# Substitutions in a nanobody designed against methylmalonyl-CoA epimerase

The target is a methylmalonyl-CoA epimerase from Pseudomonadota: MSEPISVSGVGQIARTVSDLAQSVAWYSDVLGLRHLYTFGNMAFFECGETRLMLTETEALAPESIVYFSSSDIVGDSNTLIARGVEFVQAPQLVHQHEDGSQEWMGFFNDPDGRPLGLMERRVGN

The binder is a nanobody, which starts as: QVQLQESGGGLVQAGGSLRLSCAASGRTESLVAMGWFRQAPGKEREFVAAIGLNGSYRYDADSVKGRFAISRDNAKNTVYLQMNSLKPEDTAVYYCAAQLTYRLFRKEKYYDYWGQGTQVTVSS

The two are predicted to dock like this:
């Protein structure tokens, strides 16, 4: 009999940045994530149960888009826009489930001009 | 529709200090960051310092860290560059610049508005 693997979730996401000091300030002061610590060319943020790691490098690579969960995607996007964040797609309904709940998503750029997502699942009325 | 005007340049002896000012006028409510670049004769324009206008964070180039300080007067839409312990290699035209969207501070291509420049000359 084979033993099952025990993977249960995403423990950490790594994302490359070209300027660590500026990106740390942006993730903490603009996005409002809690900065945990910085070691050398790596910085770490609390993001629910998943840790976000920024790694400074000149050679930015294509990366998966990280979608941050929001409890008020319209309000949060307006706040981010007021803080100078460039939205490439404003928050909008992308899917409605059979139970009436809605998936909302928007997309914005980080300081390197690469996309991040904002998402909210709204409960059916 | 934003104009930037630098002032405060001049001649100063090595070891001295100057304070540069940059006043923004026009539709300034859309600005999210302002900064300073400099260009010495025969060299490319280089980043000096920048400050985010909607937060408290700032970033200095390594070559001026500890000697230069950028600050802002919120009431006047003005940023300042305090330059201390000046060296002859700080001699350059200093340009103010502003961003409409948050992008990398050290990349001049991400600045939407530029001032005319002010000369700083540091003699030995």
């Amino acid at each position: 009999m084979s033993e099952p693997i025990s993977v249960s979730g995403v423990g950490q996401i790594a994302r490359t940045v070209s300027d660590l000091a500026q990106s740390v300030a942006w993730y903490s002061d603009v996005l409002g994530l809690r900065h945990l610590y910085t070691f050398g060319n790596m910085a770490f943020f609390e993001c629910g149960e998943t840790r976000l790691m920024l790694t400074e490098t000149e050679a930015l690579a294509p990366e998966s888009i990280v979608y941050f969960s929001s409890s008020d995607i319209v309000g949060d996007s307006n706040t981010l826009i007021a803080r100078g964040v460039e939205f490439v797609q404003a928050p909008q309904l992308v899917h409605q489930h059979e139970d009436g709940s809605q998936e909302w998503m928007g997309f914005f750029n980080d300081p390197d001009g690469r996309p991040l997502g904002l998402m909210e699942r709204r409960v059916g009325n | 529709q934003v104009q930037l005007q630098e002032s405060g340049g001049g001649l100063v002896q090595a070891g001295g200090s100057l304070r540069l000012s940059c006043a923004a006028s026009g539709r300034t409510e859309s600005l999210v960051a302002m900064g300073w670049f400099r260009q010495a004769p025969g060299k490319e324009r280089e980043f000096v310092a920048a400050i985010g206008l909607n937060g408290s964070y700032r970033y200095d180039a390594d070559s001026v860290k500890g000697r230069f300080a950028i600050s802002r007067d919120n009431a006047k839409n003005t940023v300042y560059l305090q330059m201390n312990s000046l060296k002859p290699e700080d001699t350059a035209v200093y340009y103010c610049a502003a961003q409409l969207t948050y992008r990398l501070f050290r990349k001049e291509k991400y600045y939407d508005y530029w001032g005319q420049g002010t000369q700083v000359t540091v003699s030995s």

The site spans a helical face of the target (Ala21, Gln22, Ala25, Trp26, Asp29 and Val30) and the loop residues Ser18 and Asp19. It also takes in Ala82 to Glu86, where a helix runs into a loop, and the stretch around Pro111. Numbering is sequential along each chain and follows no antibody scheme.

Every structure and binding effect described here is a computational prediction, with no measurement behind it. All substitutions are in the nanobody. Each mutant is built from and compared with the reference, meaning the best design so far.

1. Does a mutant with Tyr102 to Leu and Arg103 to Gly bind about as well as the starting design? No, it is predicted to bind far worse, and it has no reliable pose. In the reference, CDR3's Tyr102 lies against the target's Trp26, Val30, Arg83 and Gly84, while Arg103 rests on the target's Pro111. Leucine offers less surface and glycine has no side chain, so either could undermine the loop's hold.

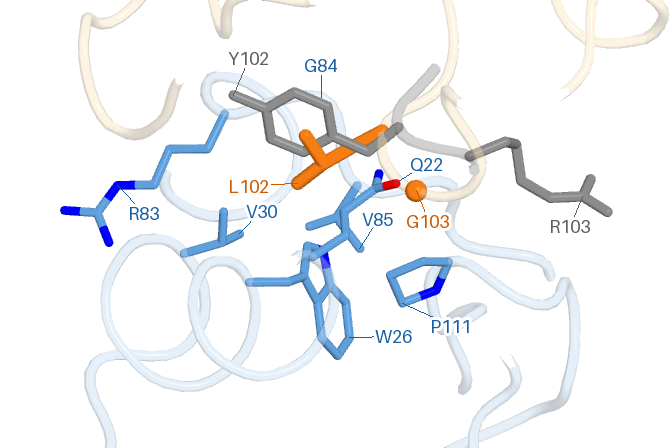
Tyr102 to Leu and Arg103 to Gly, overlaid on the reference pose near the target's Trp26, Gly84 and Pro111, with old side chains gray, new ones orange and target residues blue. Only one of the repeated predictions is pictured each time, with dashes for its possible hydrogen bonds; the discussion ignores those that don't recur across predictions.

2. Would a mutant with Gly55 to Ser, Tyr57 to Phe, Thr101 to Ile and Lys109 to Glu be preferred over the reference? Yes, it is predicted to bind better and becomes the reference. In CDR2, Tyr57 touches the target's Ala25, whereas Phe57 also covers Ala21 and Gln22, a patch that plausibly suits a nonpolar ring. Ser55 grazes the target's Asp29, Ile101 keeps threonine's contact with the target's Glu86, and position 109 stays clear. No single substitution can be credited.

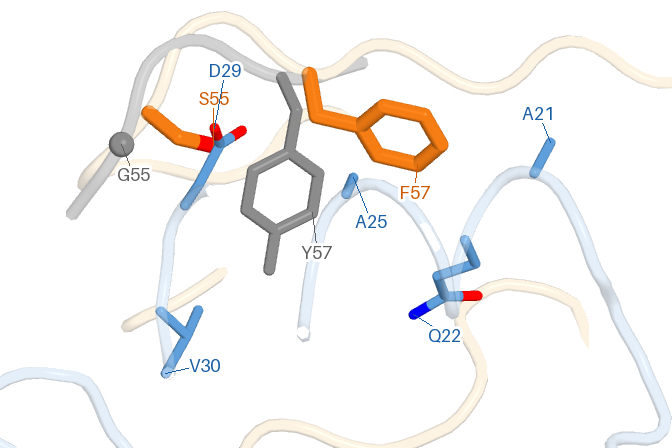
Tyr57 to Phe and Gly55 to Ser, with the target's Ala21, Gln22, Ala25 and Asp29.

3. Do Asn54 to Thr, Phe57 to Glu, Leu104 to Asn and Arg106 to His add up to a gain in affinity? No, predicted affinity drops sharply, and the placement becomes uncertain. Asn54 only brushes the target, but Phe57 covers its helix, Leu104 sits on its Pro111 and Arg106 forms a salt bridge with its Asp19. The loss may come from making the nonpolar contacts polar, from histidine being short and mostly uncharged, or from both.

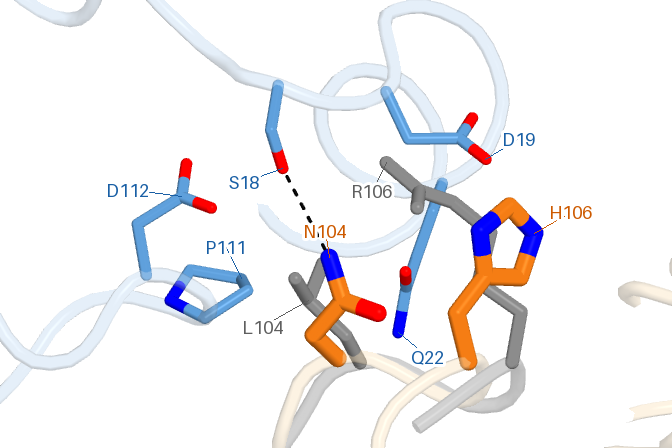
Leu104 to Asn and Arg106 to His, with the target's Ser18, Asp19 and Pro111.

4. Do Gly52 to Ser, Asn54 to Ile and Leu100 to Lys hurt or help binding? Together they help in the model, and all are carried forward. Ile54 settles against the target's Arg83, which asparagine only skims, perhaps because isoleucine suits the hydrocarbon stem of arginine. Ser52 makes no lasting contact, and Lys100 is as marginal as leucine. The unchanged Ser55 now hydrogen-bonds to the target's Asp29, so part of the benefit may be indirect.

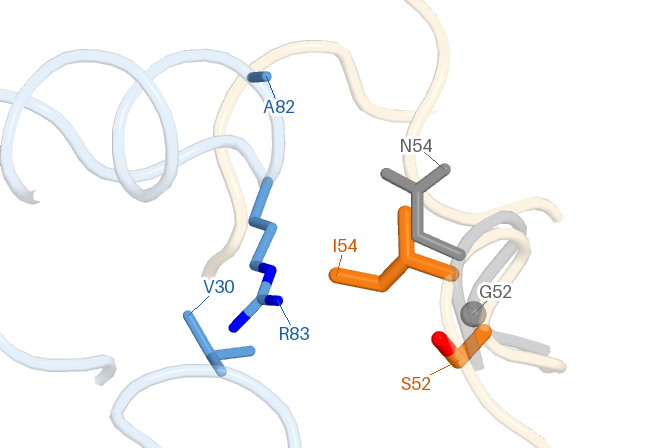
Asn54 to Ile and Gly52 to Ser, with the target's Val30, Ala82 and Arg83.

5. Is it true that a mutant with Tyr102 to Phe and Phe105 to Tyr binds about as well as the reference? No, the prediction is far worse. One ring loses a hydroxyl and the other gains one. Phe102 keeps tyrosine's contacts and adds the target's Arg83, while Tyr105 meets the target's Gln22 just as phenylalanine does. The contacts do not explain the drop.

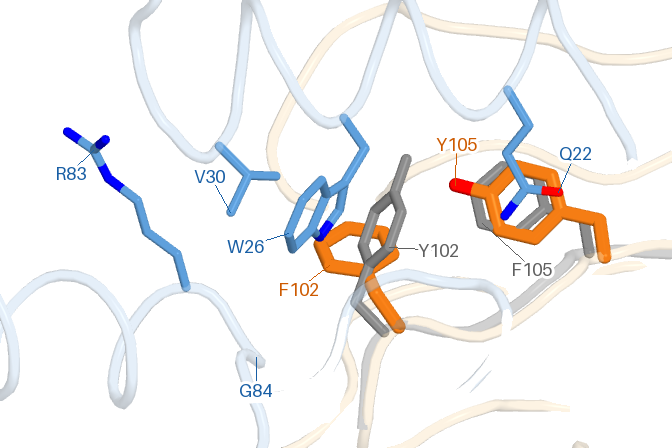
Tyr102 to Phe and Phe105 to Tyr, with the target's Gln22, Trp26, Val30 and Gly84.

6. Would a mutant with Val32 to Ser, Ser55 to Ala, Leu104 to Phe and Arg106 to Thr be the preferred binder? No, the reference is predicted to bind far better, and the mutant cannot be placed with confidence. Alanine cannot make serine's hydrogen bond to the target's Asp29, nor threonine the salt bridge to its Asp19. Those are plausible costs, although the side chains facing the target's Gly84 (position 32, in CDR1) and Pro111 (position 104) also change.

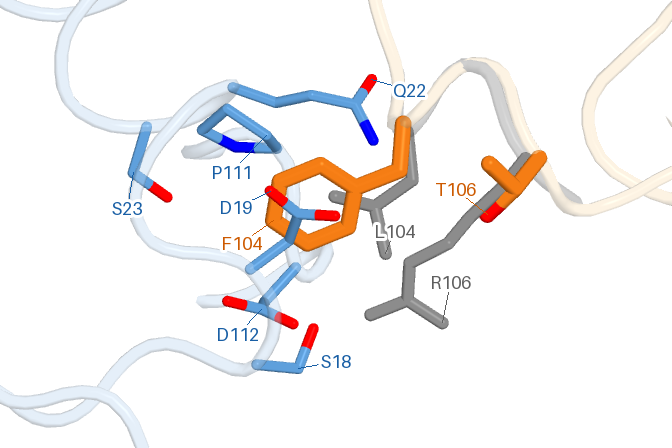
Leu104 to Phe and Arg106 to Thr, with the target's Ser18, Asp19, Gln22 and Pro111.

7. Does affinity rise with Tyr59 to Trp, Arg103 to Tyr, Phe105 to Tyr and Tyr110 to Leu? No, it falls steeply in the model, which finds no dependable pose. Tyr110 hardly reaches the target, but Tyr59 hydrogen-bonds to its Asp19, Arg103 lies on its Pro111 and Phe105 on its Gln22. New rings may fit these places poorly, though the cause cannot be singled out.

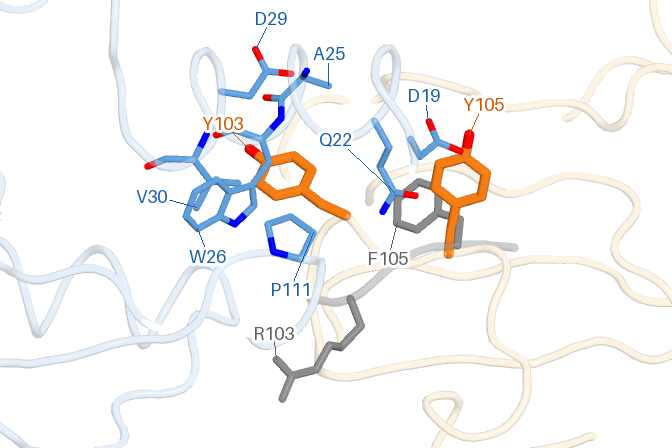
Arg103 to Tyr and Phe105 to Tyr, overlaid on the reference pose near the target's Gln22, Trp26 and Pro111.

8. Do Val32 to Asn and Tyr59 to Lys hurt or help? Neither: predicted binding is about the same, and the reference stays. Asn32 trades valine's packing against the target's Gly84 for glancing contacts around it. Lys59 replaces tyrosine's hydrogen bond to the target's Asp19 with a salt bridge, a natural pairing for a carboxylate. Both substitutions may be tolerated, or their effects may cancel.

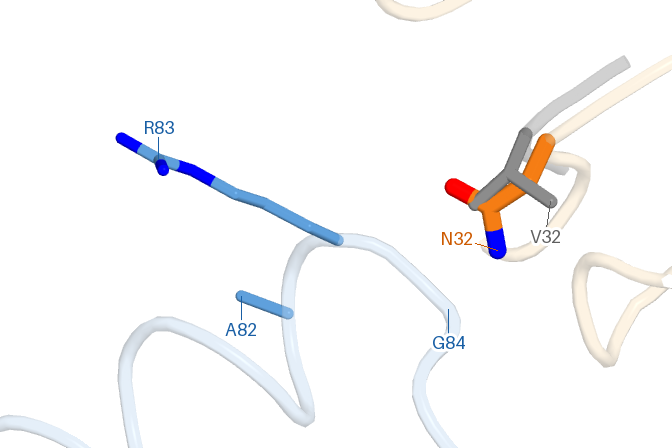
Val32 to Asn, with the target's Ala82, Arg83 and Gly84.

9. Are the reference and a mutant with Tyr102 to Met and Leu104 to Ser about equal as binders? No, the mutant is expected to bind far worse. Both positions hydrogen-bond to the target through the backbone, but their packing shrinks. Met102 still meets the target's Trp26 yet no longer packs against Val30 or Gly84, and Ser104 gives up leucine's packing on the target's Pro111. Backbone bonds alone seem insufficient here.

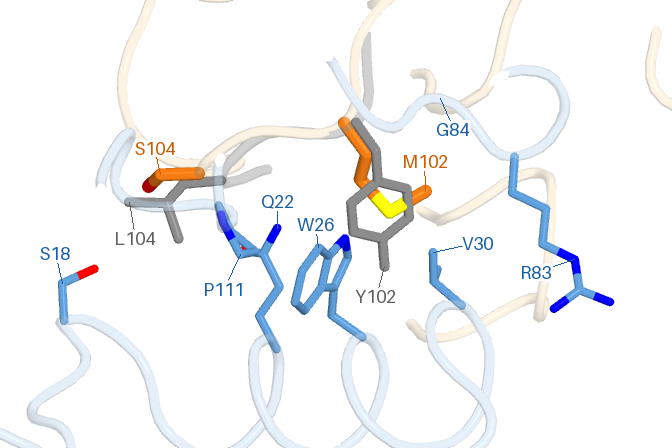
Tyr102 to Met and Leu104 to Ser, with the target's Trp26, Val30, Gly84 and Pro111.

10. Would a mutant with Tyr110 to Asn and Asp112 to Asn be preferred? Yes, its predicted binding is better, and it takes over as the reference. Tyr110 only grazes the target's Pro111, the nanobody's Asp112 makes no stable contact, and neither asparagine holds on to the target. Arg103, however, gains packing against the target's Gly113. The effect is probably indirect, perhaps through the shape of CDR3 or the removal of negative charge near an acidic site.

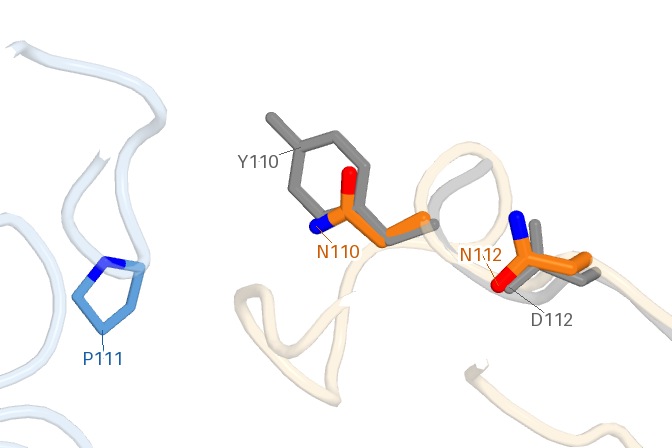
Tyr110 to Asn and Asp112 to Asn, with the target's Pro111.

11. Are Phe57 to Leu and Lys100 to Arg a gain-of-affinity pair? No, they reduce predicted affinity. Leu57 keeps the target's Gln22 and Ala25 but loses Ala21, suggesting that it covers the helix less fully than phenylalanine. Arg100, like lysine, only skims the target's Gly84. Elsewhere, Val32 loses its packing on that glycine and Tyr102 picks up the target's Gln22.

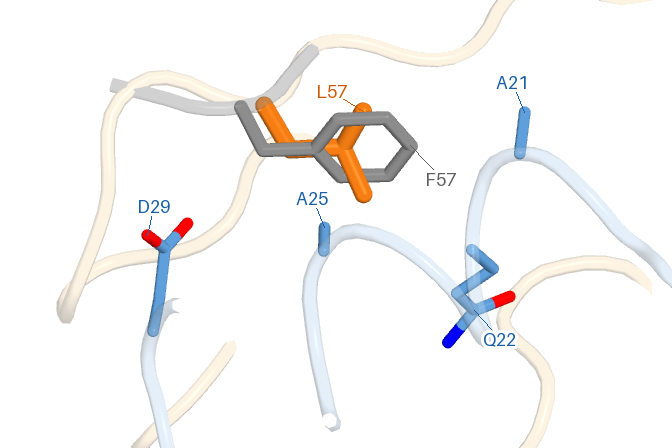
Phe57 to Leu, with the target's Ala21, Gln22 and Ala25.

12. Do Val32 to Ala and Arg106 to Leu hurt or help binding? They hurt badly in the prediction, leaving no trustworthy pose. Alanine offers the target's Arg83 and Gly84 less surface than valine. Leucine's side chain can replace neither arginine's salt bridge to the target's Asp19 nor its hydrogen bond to the target's Ser18 backbone. Since position 32 changes in mutant 8 without a net loss, the missing arginine is the stronger suspect.

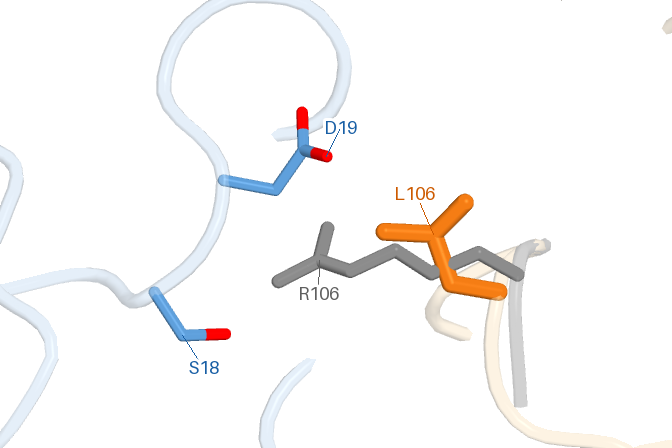
Arg106 to Leu, overlaid on the reference pose near the target's Ser18 and Asp19.

13. Is it true that Leu104 to Thr with Phe105 to Ser leaves binding about the same? No, modelled binding is far weaker, and the pose is unresolved. In the reference, these neighbors lie against the target's Pro111 and Gln22, respectively, and hydrogen-bond to them through the backbone. Small polar side chains probably provide too little packing to keep this stretch seated.

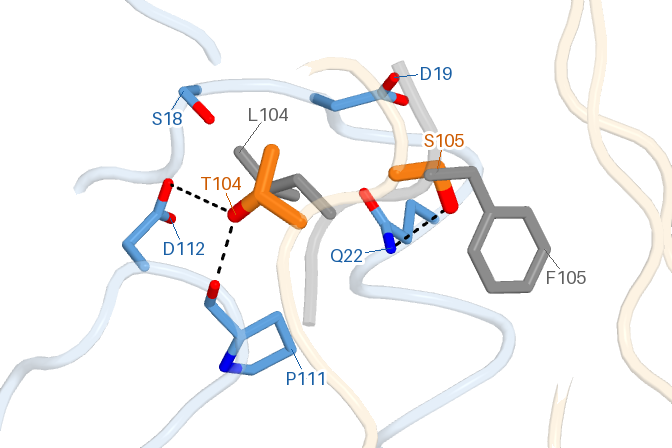
Leu104 to Thr and Phe105 to Ser, with the target's Gln22 and Pro111.

14. Would a mutant with Tyr102 to Leu and Arg106 to His be chosen over the reference? No, it is predicted to bind far worse. Leu102 preserves tyrosine's contacts with the target's Trp26 and Gly84. His106, however, scarcely reaches the target's Asp19, and both the salt bridge and the bond to the target's Ser18 disappear. Arg103 also leaves the target's Gly113. The contacts point toward position 106 without clearing Leu102.

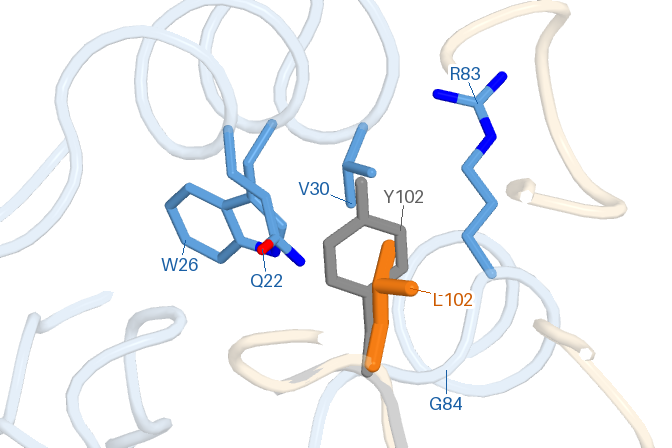
Tyr102 to Leu, with the target's Trp26, Val30 and Gly84.

15. Do Phe57 to Leu, Tyr59 to Phe, Ile101 to Ala and Tyr102 to Phe improve affinity? No, computed affinity is much lower. Leu57 retains only the target's Ala25, and Phe59, lacking a hydroxyl, leaves the target's Asp19 for Ala21 and Gln22. Ala101 just brushes the target's Glu86, while Phe102 shifts its packing from the target's Gly84 to Val30. Ser55 also loses the target's Asp29, so the loss of CDR2's bonds to the aspartates may contribute.

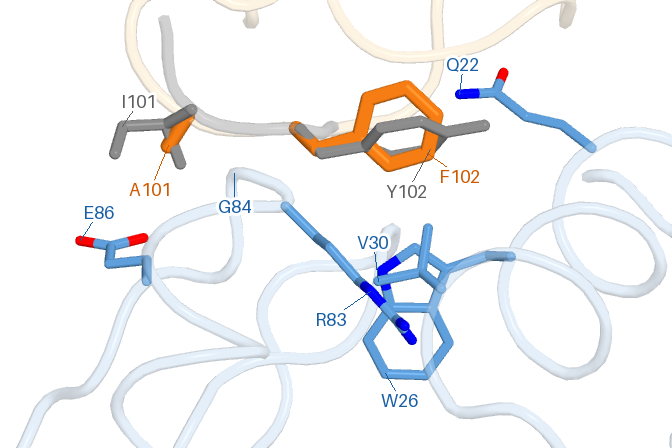
Tyr102 to Phe and Ile101 to Ala, with the target's Trp26, Val30, Gly84 and Glu86.

16. Do Phe57 to Tyr, Tyr59 to Phe, Arg103 to Leu and Leu104 to Tyr hurt or help? They hurt predicted binding by a wide margin. Tyr104 spreads further than leucine, hydrogen-bonding to the target's Ser18, Ser23 and Asp112, but loses the backbone bond to its Pro111. Tyr57 misses the target's Ala21, and Phe59 has no lasting contact. Leu103 gives up arginine's salt bridge with the target's Glu86 and its packing on Gly113, while Arg106 loses the target's Ser18. The new contacts apparently cannot make up for those lost.

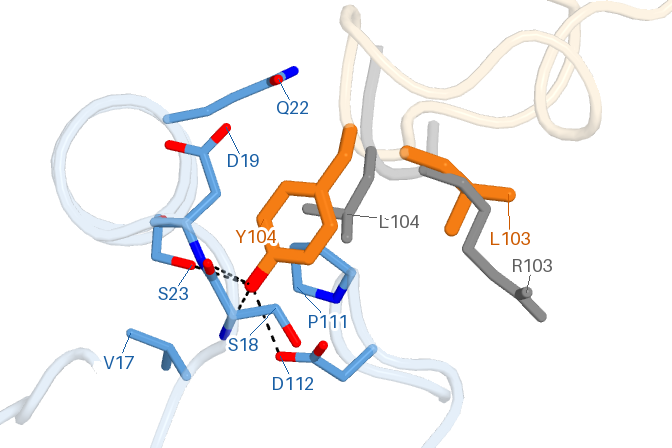
Leu104 to Tyr and Arg103 to Leu, with the target's Ser18, Ser23, Pro111 and Asp112.

The best design overall is mutant 10, which also carries the substitutions from mutants 2 and 4. It has a confidently modelled interface and is predicted to bind far better than the starting design: QVQLQESGGGLVQAGGSLRLSCAASGRTESLVAMGWFRQAPGKEREFVAAISLISSFRYDADSVKGRFAISRDNAKNTVYLQMNSLKPEDTAVYYCAAQKIYRLFRKEENYNYWGQGTQVTVSS

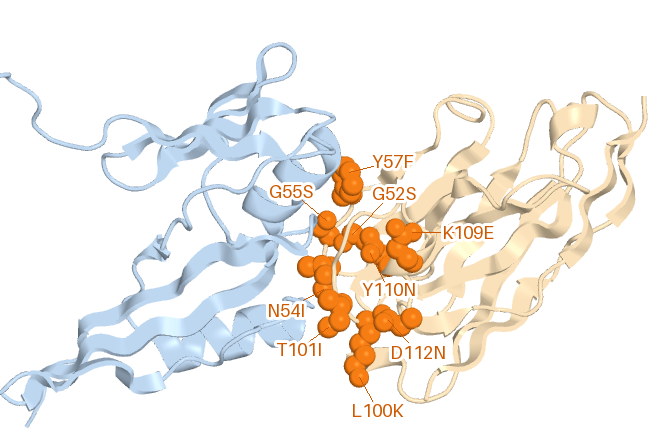
The final complex, with the target pale blue, the nanobody pale orange and side chains that differ from the start as orange spheres.

What does this target want from a binder? Because substitutions always come in groups, the preferences at single positions are inferences. Above all, the predictions favor an intact CDR3 core. Tyr102 lies against the target's Trp26 and Gly84, Leu104 on its Pro111 and Phe105 on its Gln22. The long, positive Arg103 and Arg106 pair with the target's Glu86 and Asp19, respectively.

Around that core, the predictions favor nonpolar packing: Phe57 over the target's Ala21, Gln22 and Ala25, Ile54 against its Arg83, Val32 at its Gly84 and Ile101 beside its Glu86. They also favor polar partners for the target's aspartates, with Ser55 at Asp29 and tyrosine, or possibly lysine, at position 59 for Asp19. Small, neutral asparagines at nanobody positions 110 and 112 appear to help indirectly.

The changes to avoid are shrinking Phe57, leaving those aspartates without partners and altering positions 102 to 106. Every mutant that changes this stretch is predicted to bind far worse, even when the swap is only between tyrosine and phenylalanine.